# Mutations in a minibinder against POC1 centriolar protein homolog B

The binder covers a patch of β-strands and adjoining loops on POC1 centriolar protein homolog B from Clupeocephala. This surface combines hydrophobic leucine, valine and alanine side chains with polar groups and an arginine.

Target sequence: MASVLEDPTLERHFKGHKDAVTCADFNPNQKQLATGSVDKTLMIWNLAPKGRAFRFVGHQDAITGLQFSQSGGLVASSSKDRTVRLWTPSM

Starting minibinder, 92 residues: SILNSTSKVKEINGEEVIVMDVILDLEDYGVKSLEDVLNSPELVKKIKEEINEFISVVKKVIKKDEELRKMKFQITFILKAGDEKLKITKPL

Here is the predicted structure of the unmutated complex.
């Protein structure tokens, strides 16, 4: 059976990571997805059909967790570098 | 955007503690002095709500991490208004 149940658009949305994706969280506004990776970066994906993705660099080891704030104005990330970082997903 | 925040591990009394500093530049809200904030109950409320939101999201991400949830955590908020600074430290 061909991949009728897969969404090719979602695959393109994850293209920017260079290693396994370890965590994800949706913005409560349902318009953004955050993903974290073994490649030490997190990405914020705008889910509009031609939405942009933004890469955030700063962690020194694999991302282990992500959490949007309830308002959706903040993302917290945790890492094997034993730190937590705060990011604003809006540009 | 990246917030003005830092995080590092310190050892205190034989235990590792994650220490995080978060700088909140109140000039981003149009404030030039801490007195301006204290004279505006609406600004005080907004700043307190934002600090609580930072604490809440940090607690949630720590809780999901198998290693970090076992560690002690401390956050210092550094509120800047012009040349004035106020530090608020909260253990988690």
């Amino acid at each position: 059976m061909a991949s009728v149940l897969e969404d090719p658009t979602l695959e393109r949305h994850f293209k920017g990571h260079k290693d396994a994706v370890t965590c994800a969280d949706f913005n409560p506004n349902q318009k953004q997805l955050a993903t974290g990776s073994v490649d030490k970066t997190l990405m914020i994906w705008n889910l509009a059909p031609k939405g942009r993705a933004f890469r955030f660099v700063g962690h020194q080891d694999a991302i282990t967790g992500l959490q949007f704030s309830q308002s959706g104005g903040l993302v917290a990330s945790s890492s094997k570098d034993r730190t937590v970082r705060l990011w604003t997903p809006s540009m | 955007s990246i917030l003005n925040s830092t995080s590092k591990v310190k050892e205190i009394n034989g235990e590792e503690v994650i220490v995080m500093d978060v700088i909140l530049d109140l000039e981003d809200y149009g404030v030039k002095s801490l007195e301006d904030v204290l004279n505006s109950p609406e600004l005080v409320k907004k700043i307190k709500e934002e600090i609580n939101e930072f604490i809440s999201v940090v607690k949630k991400v720590i809780k999901k991490d198998e290693e970090l949830r076992k560690m002690k955590f401390q956050i210092t908020f550094i509120l800047k208004a012009g040349d004035e600074k106020l530090k608020i430290t909260k253990p988690l």

All structures and binding effects are computed, not measured.

The binder's second helix lies across the patch, the loop after it reaches target Thr64 and Arg82, and the N-terminal segment runs beside target Leu86 to Thr88. Each variant is compared with the parent sequence, the best design up to that point. Mutations and residues belong to the binder unless assigned to the target.

(1) The p.Leu3Phe, p.Asp65Glu variant is predicted to lose much of its affinity. Leu3 rests on target Leu86 and Thr88, whereas Phe3 lies against target Trp87, and the backbone hydrogen bonds between Ser1 and target Thr88 disappear. Glu65 keeps the hydrogen bond to target Thr64, but Leu68 leaves target Ser78. Either larger side chain may displace its neighbors.

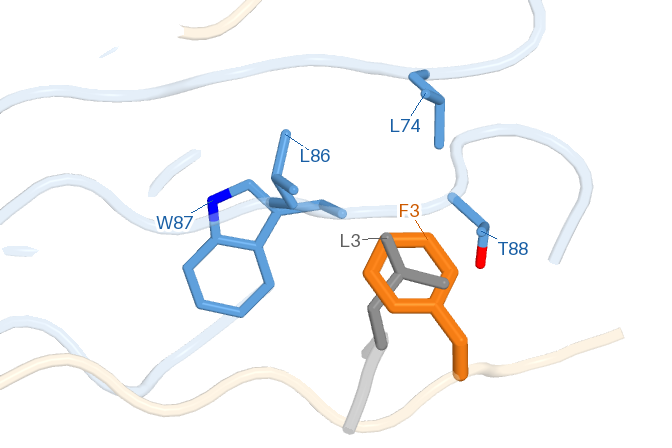
Close-up of p.Leu3Phe, with the old side chain gray, the new one orange and target Leu74, Leu86, Trp87 and Thr88 blue. In every panel, a dashed line is a polar contact in that particular model; only those that persist from model to model count as bonds in the text.

(2) The mutations are p.Val37Ala and p.Leu68Ile, and the modelled hold on the target is tighter. Position 37, in the first helix, has no stable target contact in either form. Ile68 stays against target Arg82 but lacks the leucine's contact with target Ser78, so the contacts do not explain the gain. Both mutations enter the parent sequence.

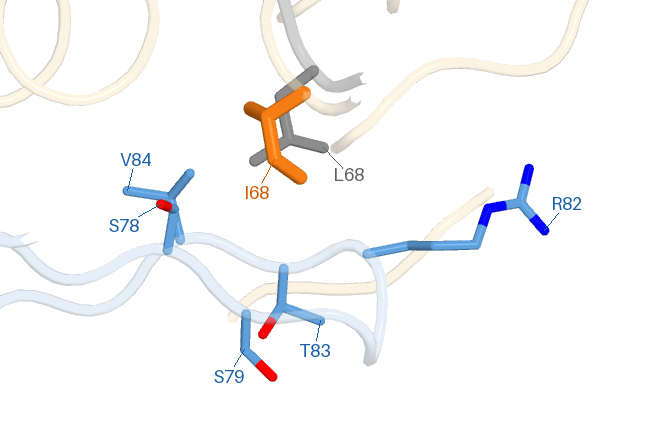
Close-up of p.Leu68Ile with target Ser78, Arg82 and Val84.

(3) Introducing p.Val9Phe, p.Val61Gln and p.Lys64Arg sharply lowers predicted affinity. The variant cannot be placed reliably, so its contacts are unknown. In the parent sequence, Val9 meets target Arg82, Lys64 hydrogen-bonds to target Leu66 and Gln67, and Val61 nestles against target Gly65 to Gln67 and Ala76. Burying a longer, polar glutamine there may be costly, although its effect is not isolated.

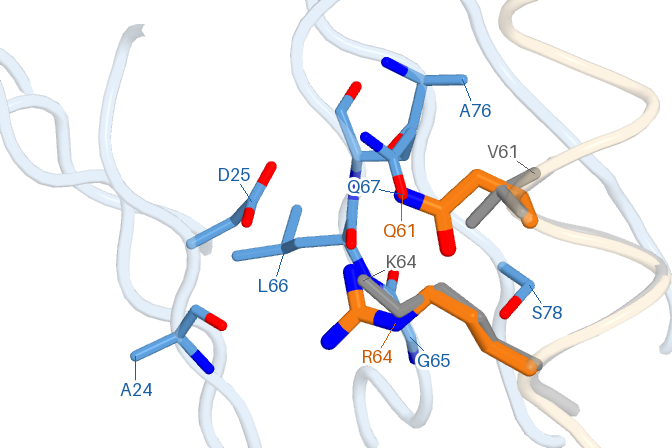
The p.Val61Gln and p.Lys64Arg mutations, overlaid on the parent pose, with target Gly65, Leu66, Gln67 and Ala76.

(4) Near the N-terminus, p.Ser1Gly with p.Ser5Glu has a neutral influence on computed binding. Position 1 gives up a backbone hydrogen bond to target Ser90, while position 5 goes from grazing target Leu86 to pairing with its backbone. The two effects may cancel, and the parent sequence stays.

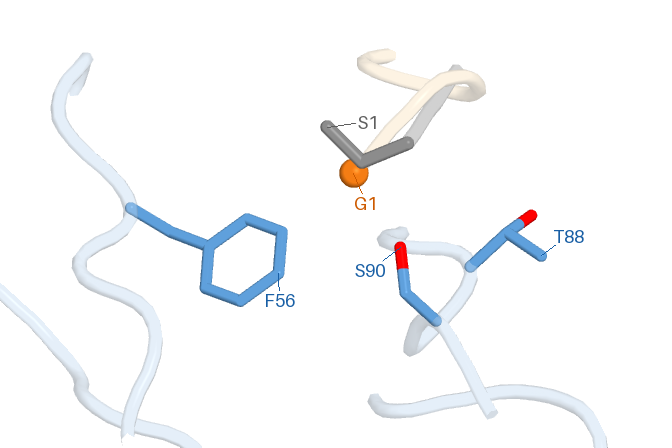
Close-up of p.Ser1Gly with target Phe56, Thr88 and Ser90.

(5) Placed in the parent sequence, p.Ile2His and p.Leu3Ile appear favorable to predicted binding. His2 lies against target Trp87, which Ile2 only brushes. Leu3 meets just target Trp87 in this parent, whereas Ile3 also reaches target Leu74, Leu86 and Thr88. Isoleucine is β-branched and suits strands, so it may help seat this segment. Elsewhere, Lys64 gains contact with target Gly65, and Asp65 leaves target Ser78 to rest on target Thr64. Both mutations are carried forward.

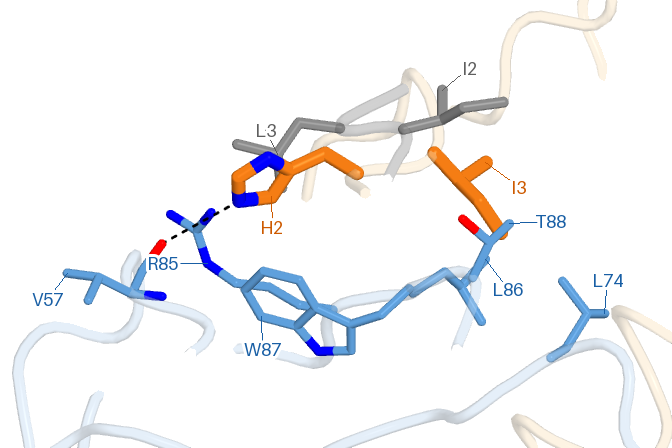
Close-up of p.Ile2His and p.Leu3Ile with target Leu74, Leu86, Trp87 and Thr88.

(6) The p.Asp65Asn, p.Ile68Leu variant shows a large loss of computed affinity. Asn65 keeps the hydrogen bond to target Thr64 without the aspartate's close packing, and Leu68 still meets target Arg82. So small a change in contacts suggests that the charge at position 65 may matter.

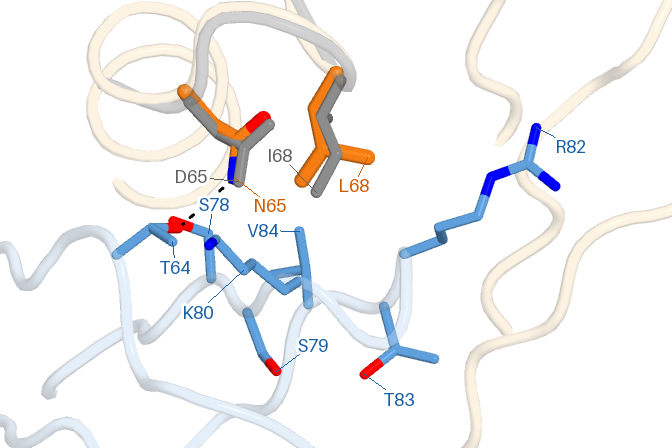
Close-up of p.Asp65Asn and p.Ile68Leu with target Thr64, Ser78, Lys80 and Arg82.

(7) With p.Ile62Met and p.Ile68Leu, the expected hold on the target is looser. Position 62 only grazes target Val84 in both forms, and position 68 remains on target Arg82. Lys64 loses its contact with target Gly65, but the contacts otherwise offer little explanation.

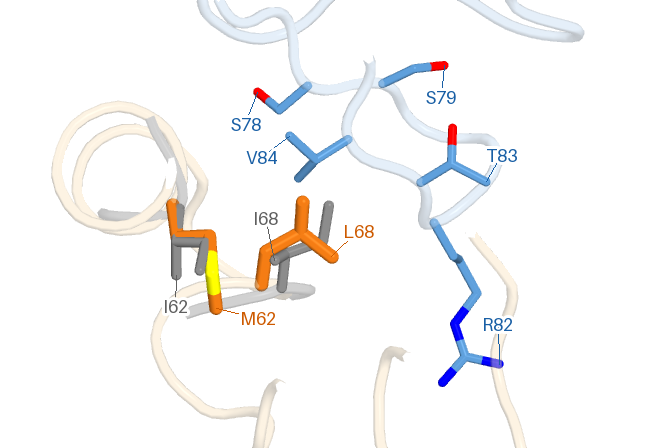
Close-up of p.Ile62Met and p.Ile68Leu with target Ser78, Arg82 and Val84.

(8) Introducing p.Glu53Asn and p.Val57His greatly lowers predicted affinity, and no dependable pose emerges. In the parent sequence, Glu53 hydrogen-bonds to target Ser69 and Ser71, and Val57 fits among target Gln67, Ser69 and Ala76. Asparagine may be too short to reach both serines, and histidine too bulky for the valine's place.

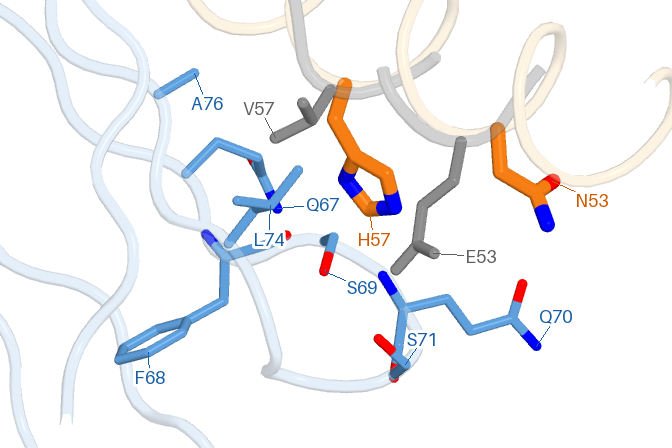
Close-up of p.Glu53Asn and p.Val57His with target Gln67, Ser69, Ser71 and Ala76.

(9) Within the second helix, p.Lys60Gln with p.Val61Trp strongly disfavors modelled binding. The parent's Lys60 lies along target Gln67, and its Val61 sits close against the target strands. The variant's placement is uncertain, but a tryptophan ring probably cannot fit there without lifting the helix.

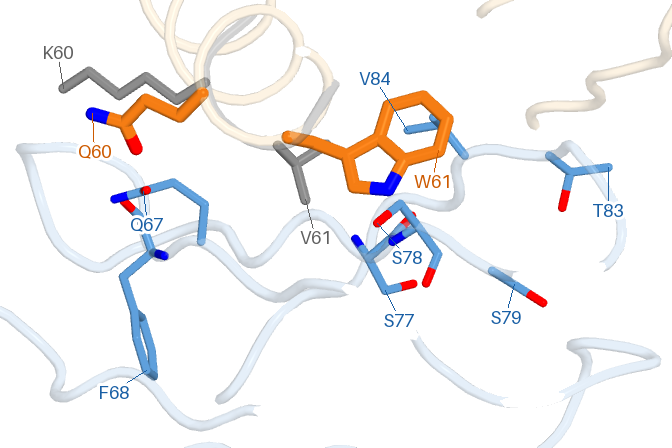
The p.Lys60Gln and p.Val61Trp mutations, overlaid on the parent pose, with target Gln67, Ser77 and Val84.

(10) Together, p.Glu53Lys, p.Val58Phe and p.Lys64Gly appear highly unfavorable to predicted binding, leaving no trustworthy model of the complex. Lys53 reverses the charge facing target Ser69 and Ser71, and Phe58 adds bulk where valine meets target Val84. Gly64 removes the side chain that bonds to target Leu66 and Gln67, and may also weaken the helix. Any of these could contribute.

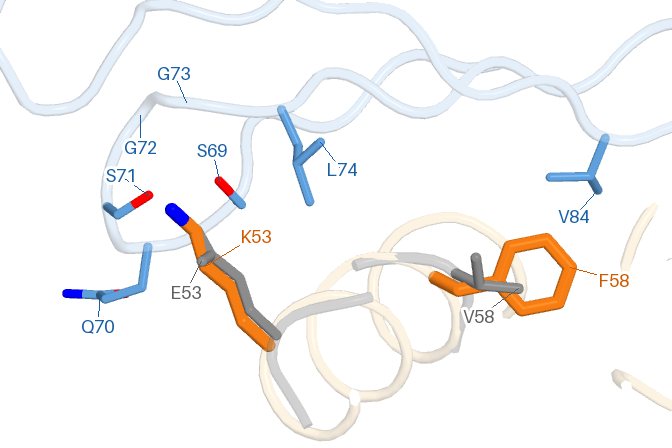
The p.Glu53Lys and p.Val58Phe mutations, overlaid on the parent pose, with target Ser69, Ser71, Leu74 and Val84.

(11) The p.Glu16Asp, p.Met20Phe, p.Phe54Tyr variant is predicted to lose affinity. The shorter Asp16 gives up the salt bridge to target Arg82, and Phe20 keeps the methionine's contact with target Leu86 but not target Val84. Tyr54 meets target Leu74 and Leu86 as phenylalanine does. New contacts from residues 4 to 6 apparently do not compensate.

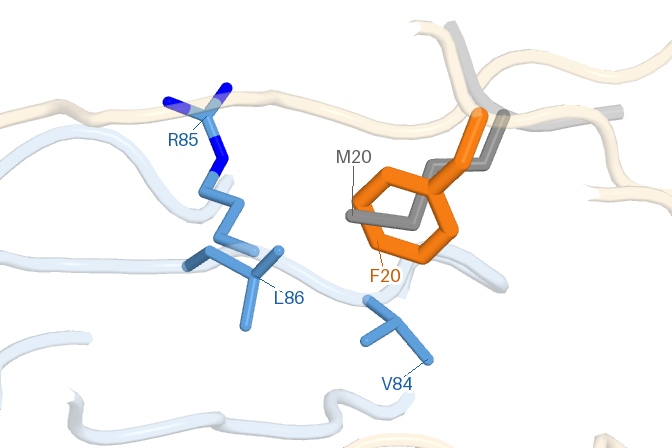
Close-up of p.Met20Phe with target Val84, Arg85 and Leu86.

(12) The mutations are p.His2Ser, p.Ile3Leu and p.Ile68Leu, and the computed hold is looser. Positions 2 and 68 keep their partners, while Leu3 trades contact with target Trp87 for a backbone hydrogen bond to target Leu86. Lys64 and Asp65 lose their packing against target Gly65 and Thr64, respectively, so part of the cost may arise there.

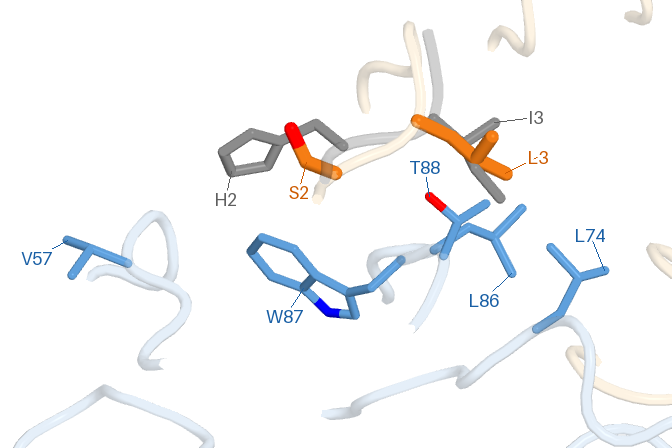
Close-up of p.His2Ser and p.Ile3Leu with target Leu74, Leu86, Trp87 and Thr88.

(13) Introducing p.Asp65His and p.Glu67Gln markedly lowers expected affinity, and the binder's position becomes uncertain. In the parent sequence, Asp65 hydrogen-bonds to target Thr64, while Glu67 only skims target Arg82. Removing both negative charges near this arginine may weaken attraction, and the histidine ring may fit poorly.

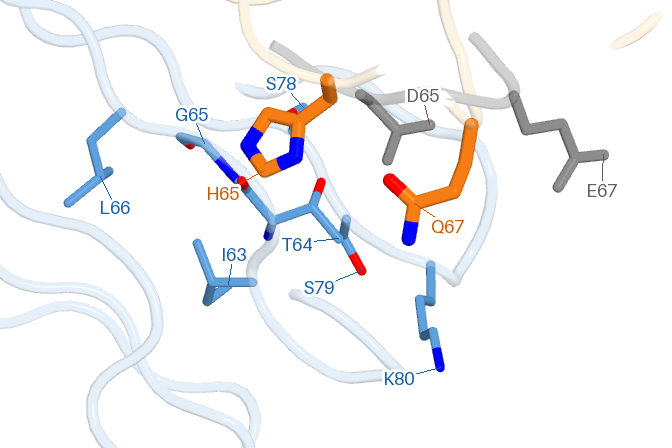
The p.Asp65His and p.Glu67Gln mutations, overlaid on the parent pose, with target Thr64, Ser78 and Lys80.

(14) In the binder's loops, p.His2Gly with p.Asp65Asn strongly disfavors predicted binding. Gly2 has no side chain to rest on target Trp87, and Asn65 again keeps the hydrogen bond to target Thr64 without the packing. The parallel with variant 6 points toward Asp65, although neither variant changes it alone.

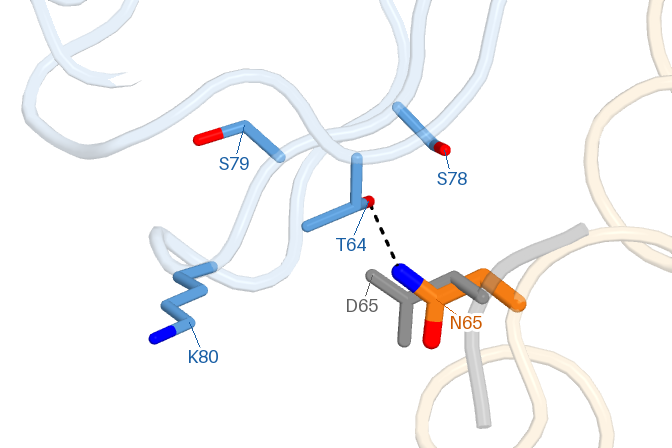
Close-up of p.Asp65Asn with target Thr64, Ser78, Ser79 and Lys80.

(15) Placed in the parent sequence, p.Ser1Gly, p.Ile3Leu and p.Met71Lys seem unfavorable to modelled binding. Gly1 keeps the backbone bonds to target Thr88 but lacks the serine's side-chain bond, and Leu3 again leaves target Trp87. Where methionine barely reaches target Arg82, Lys71 brings a positive charge close, which is probably repulsive.

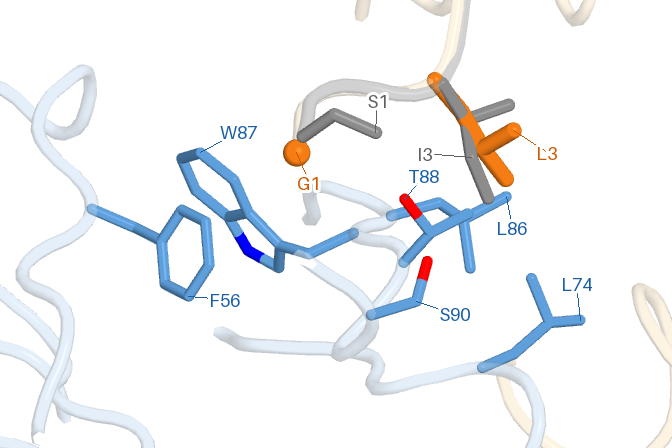
Close-up of p.Ser1Gly and p.Ile3Leu with target Leu74, Leu86, Trp87 and Thr88.

(16) The p.Ser7Asp, p.Phe54Trp, p.Val57Met variant loses much of its predicted affinity and has no reliable bound arrangement. The parent's Ser7 hydrogen-bonds to the backbone of target Val84, Phe54 covers target Leu74 and Leu86, and Val57 sits by target Ala76. Aspartate lacks serine's hydroxyl donor, and the larger helix residues may crowd the interface.

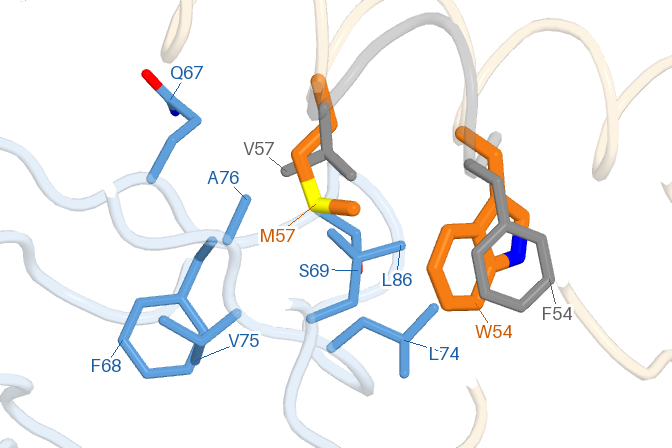
Close-up of p.Phe54Trp and p.Val57Met with target Gln67, Leu74, Ala76 and Leu86.

(17) With p.Phe54Ile, p.Ile68Leu and p.Phe73Leu, the predicted hold is tighter. Ile54 keeps target Leu74 but releases target Leu86, Leu73 loses the phenylalanine's contact with target Val84, and Leu68 stays on target Arg82. Val22 now reaches target Leu86, and Ile62 replaces Val61 on target Val84. Removing two rings may let the binder settle more comfortably, though no single mutation can be credited. All three join the parent sequence.

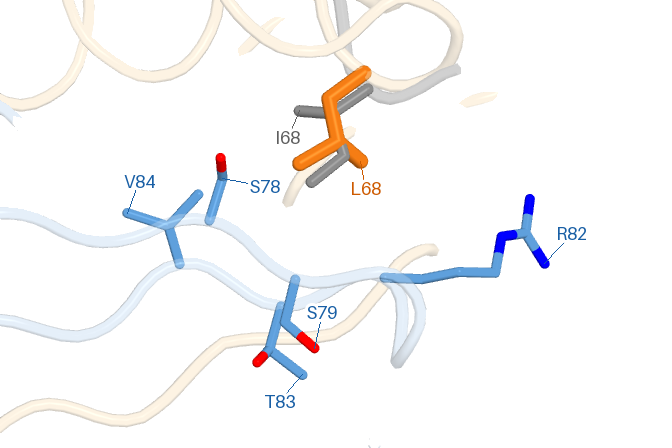
Close-up of p.Ile68Leu with target Ser78, Arg82 and Val84.

(18) Introducing p.Glu16Ser and p.Glu67Gln leaves computed affinity about the same. Both glutamates form salt bridges with target Arg82 in the parent sequence, whereas Ser16 makes no lasting contact and Gln67 only brushes the arginine. Such bridges may gain little once the cost of shedding water is paid. The parent sequence is retained.

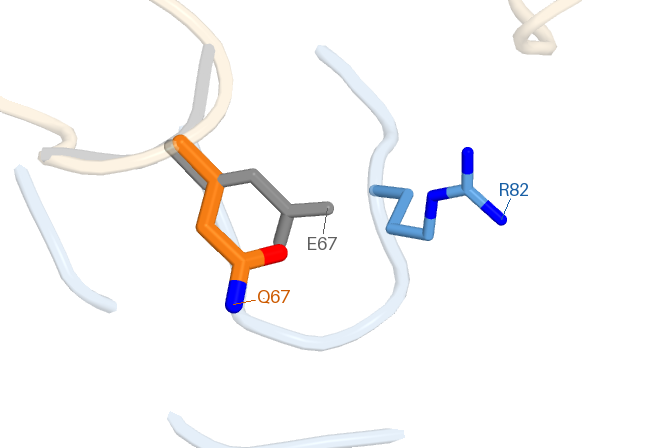
Close-up of p.Glu67Gln with target Arg82.

The best design overall is variant 17, which has a confidently modelled interface and is predicted to bind far better than the start. It carries p.Ile2His, p.Leu3Ile, p.Val37Ala, p.Phe54Ile and p.Phe73Leu, with position 68 back at leucine.

Final sequence: SHINSTSKVKEINGEEVIVMDVILDLEDYGVKSLEDALNSPELVKKIKEEINEIISVVKKVIKKDEELRKMKLQITFILKAGDEKLKITKPL

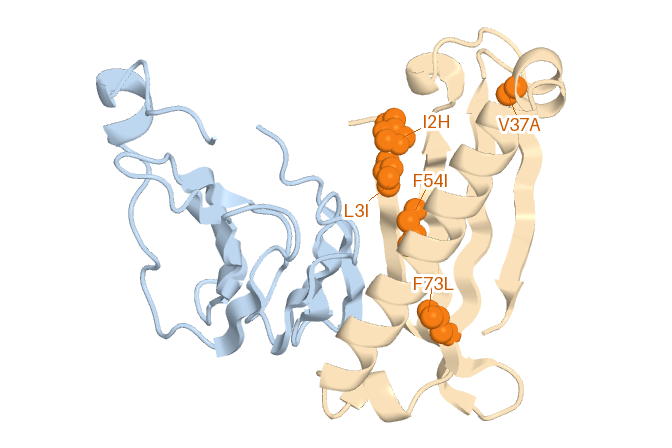
The final complex, with the target pale blue, the binder pale orange and side chains that differ from the start as orange spheres.

For this target, the predictions favor a helix face of compact aliphatic side chains: Ile54 on target Leu74, Val57 and Val61 by target Gln67 and Ala76, and Val58 and Ile62 on target Val84. Ile3, Met20 and Val22 extend the hydrophobic cover, while Ser5 and Ser7 hydrogen-bond to the target backbone. Around this center, the favored polar residues are Glu53 for target Ser69 and Ser71, Lys64 for target Leu66 and Gln67, and Asp65 for target Thr64. Target Arg82 accepts leucine or isoleucine at position 68, and its salt bridges appear dispensable in the final design.

The predictions argue against larger or more polar residues at positions 57 and 61, added bulk at 54 and 58, replacement of Glu53, Lys64 or Asp65, and a positive charge beside target Arg82. Because every variant combines mutations, each of these preferences remains an inference.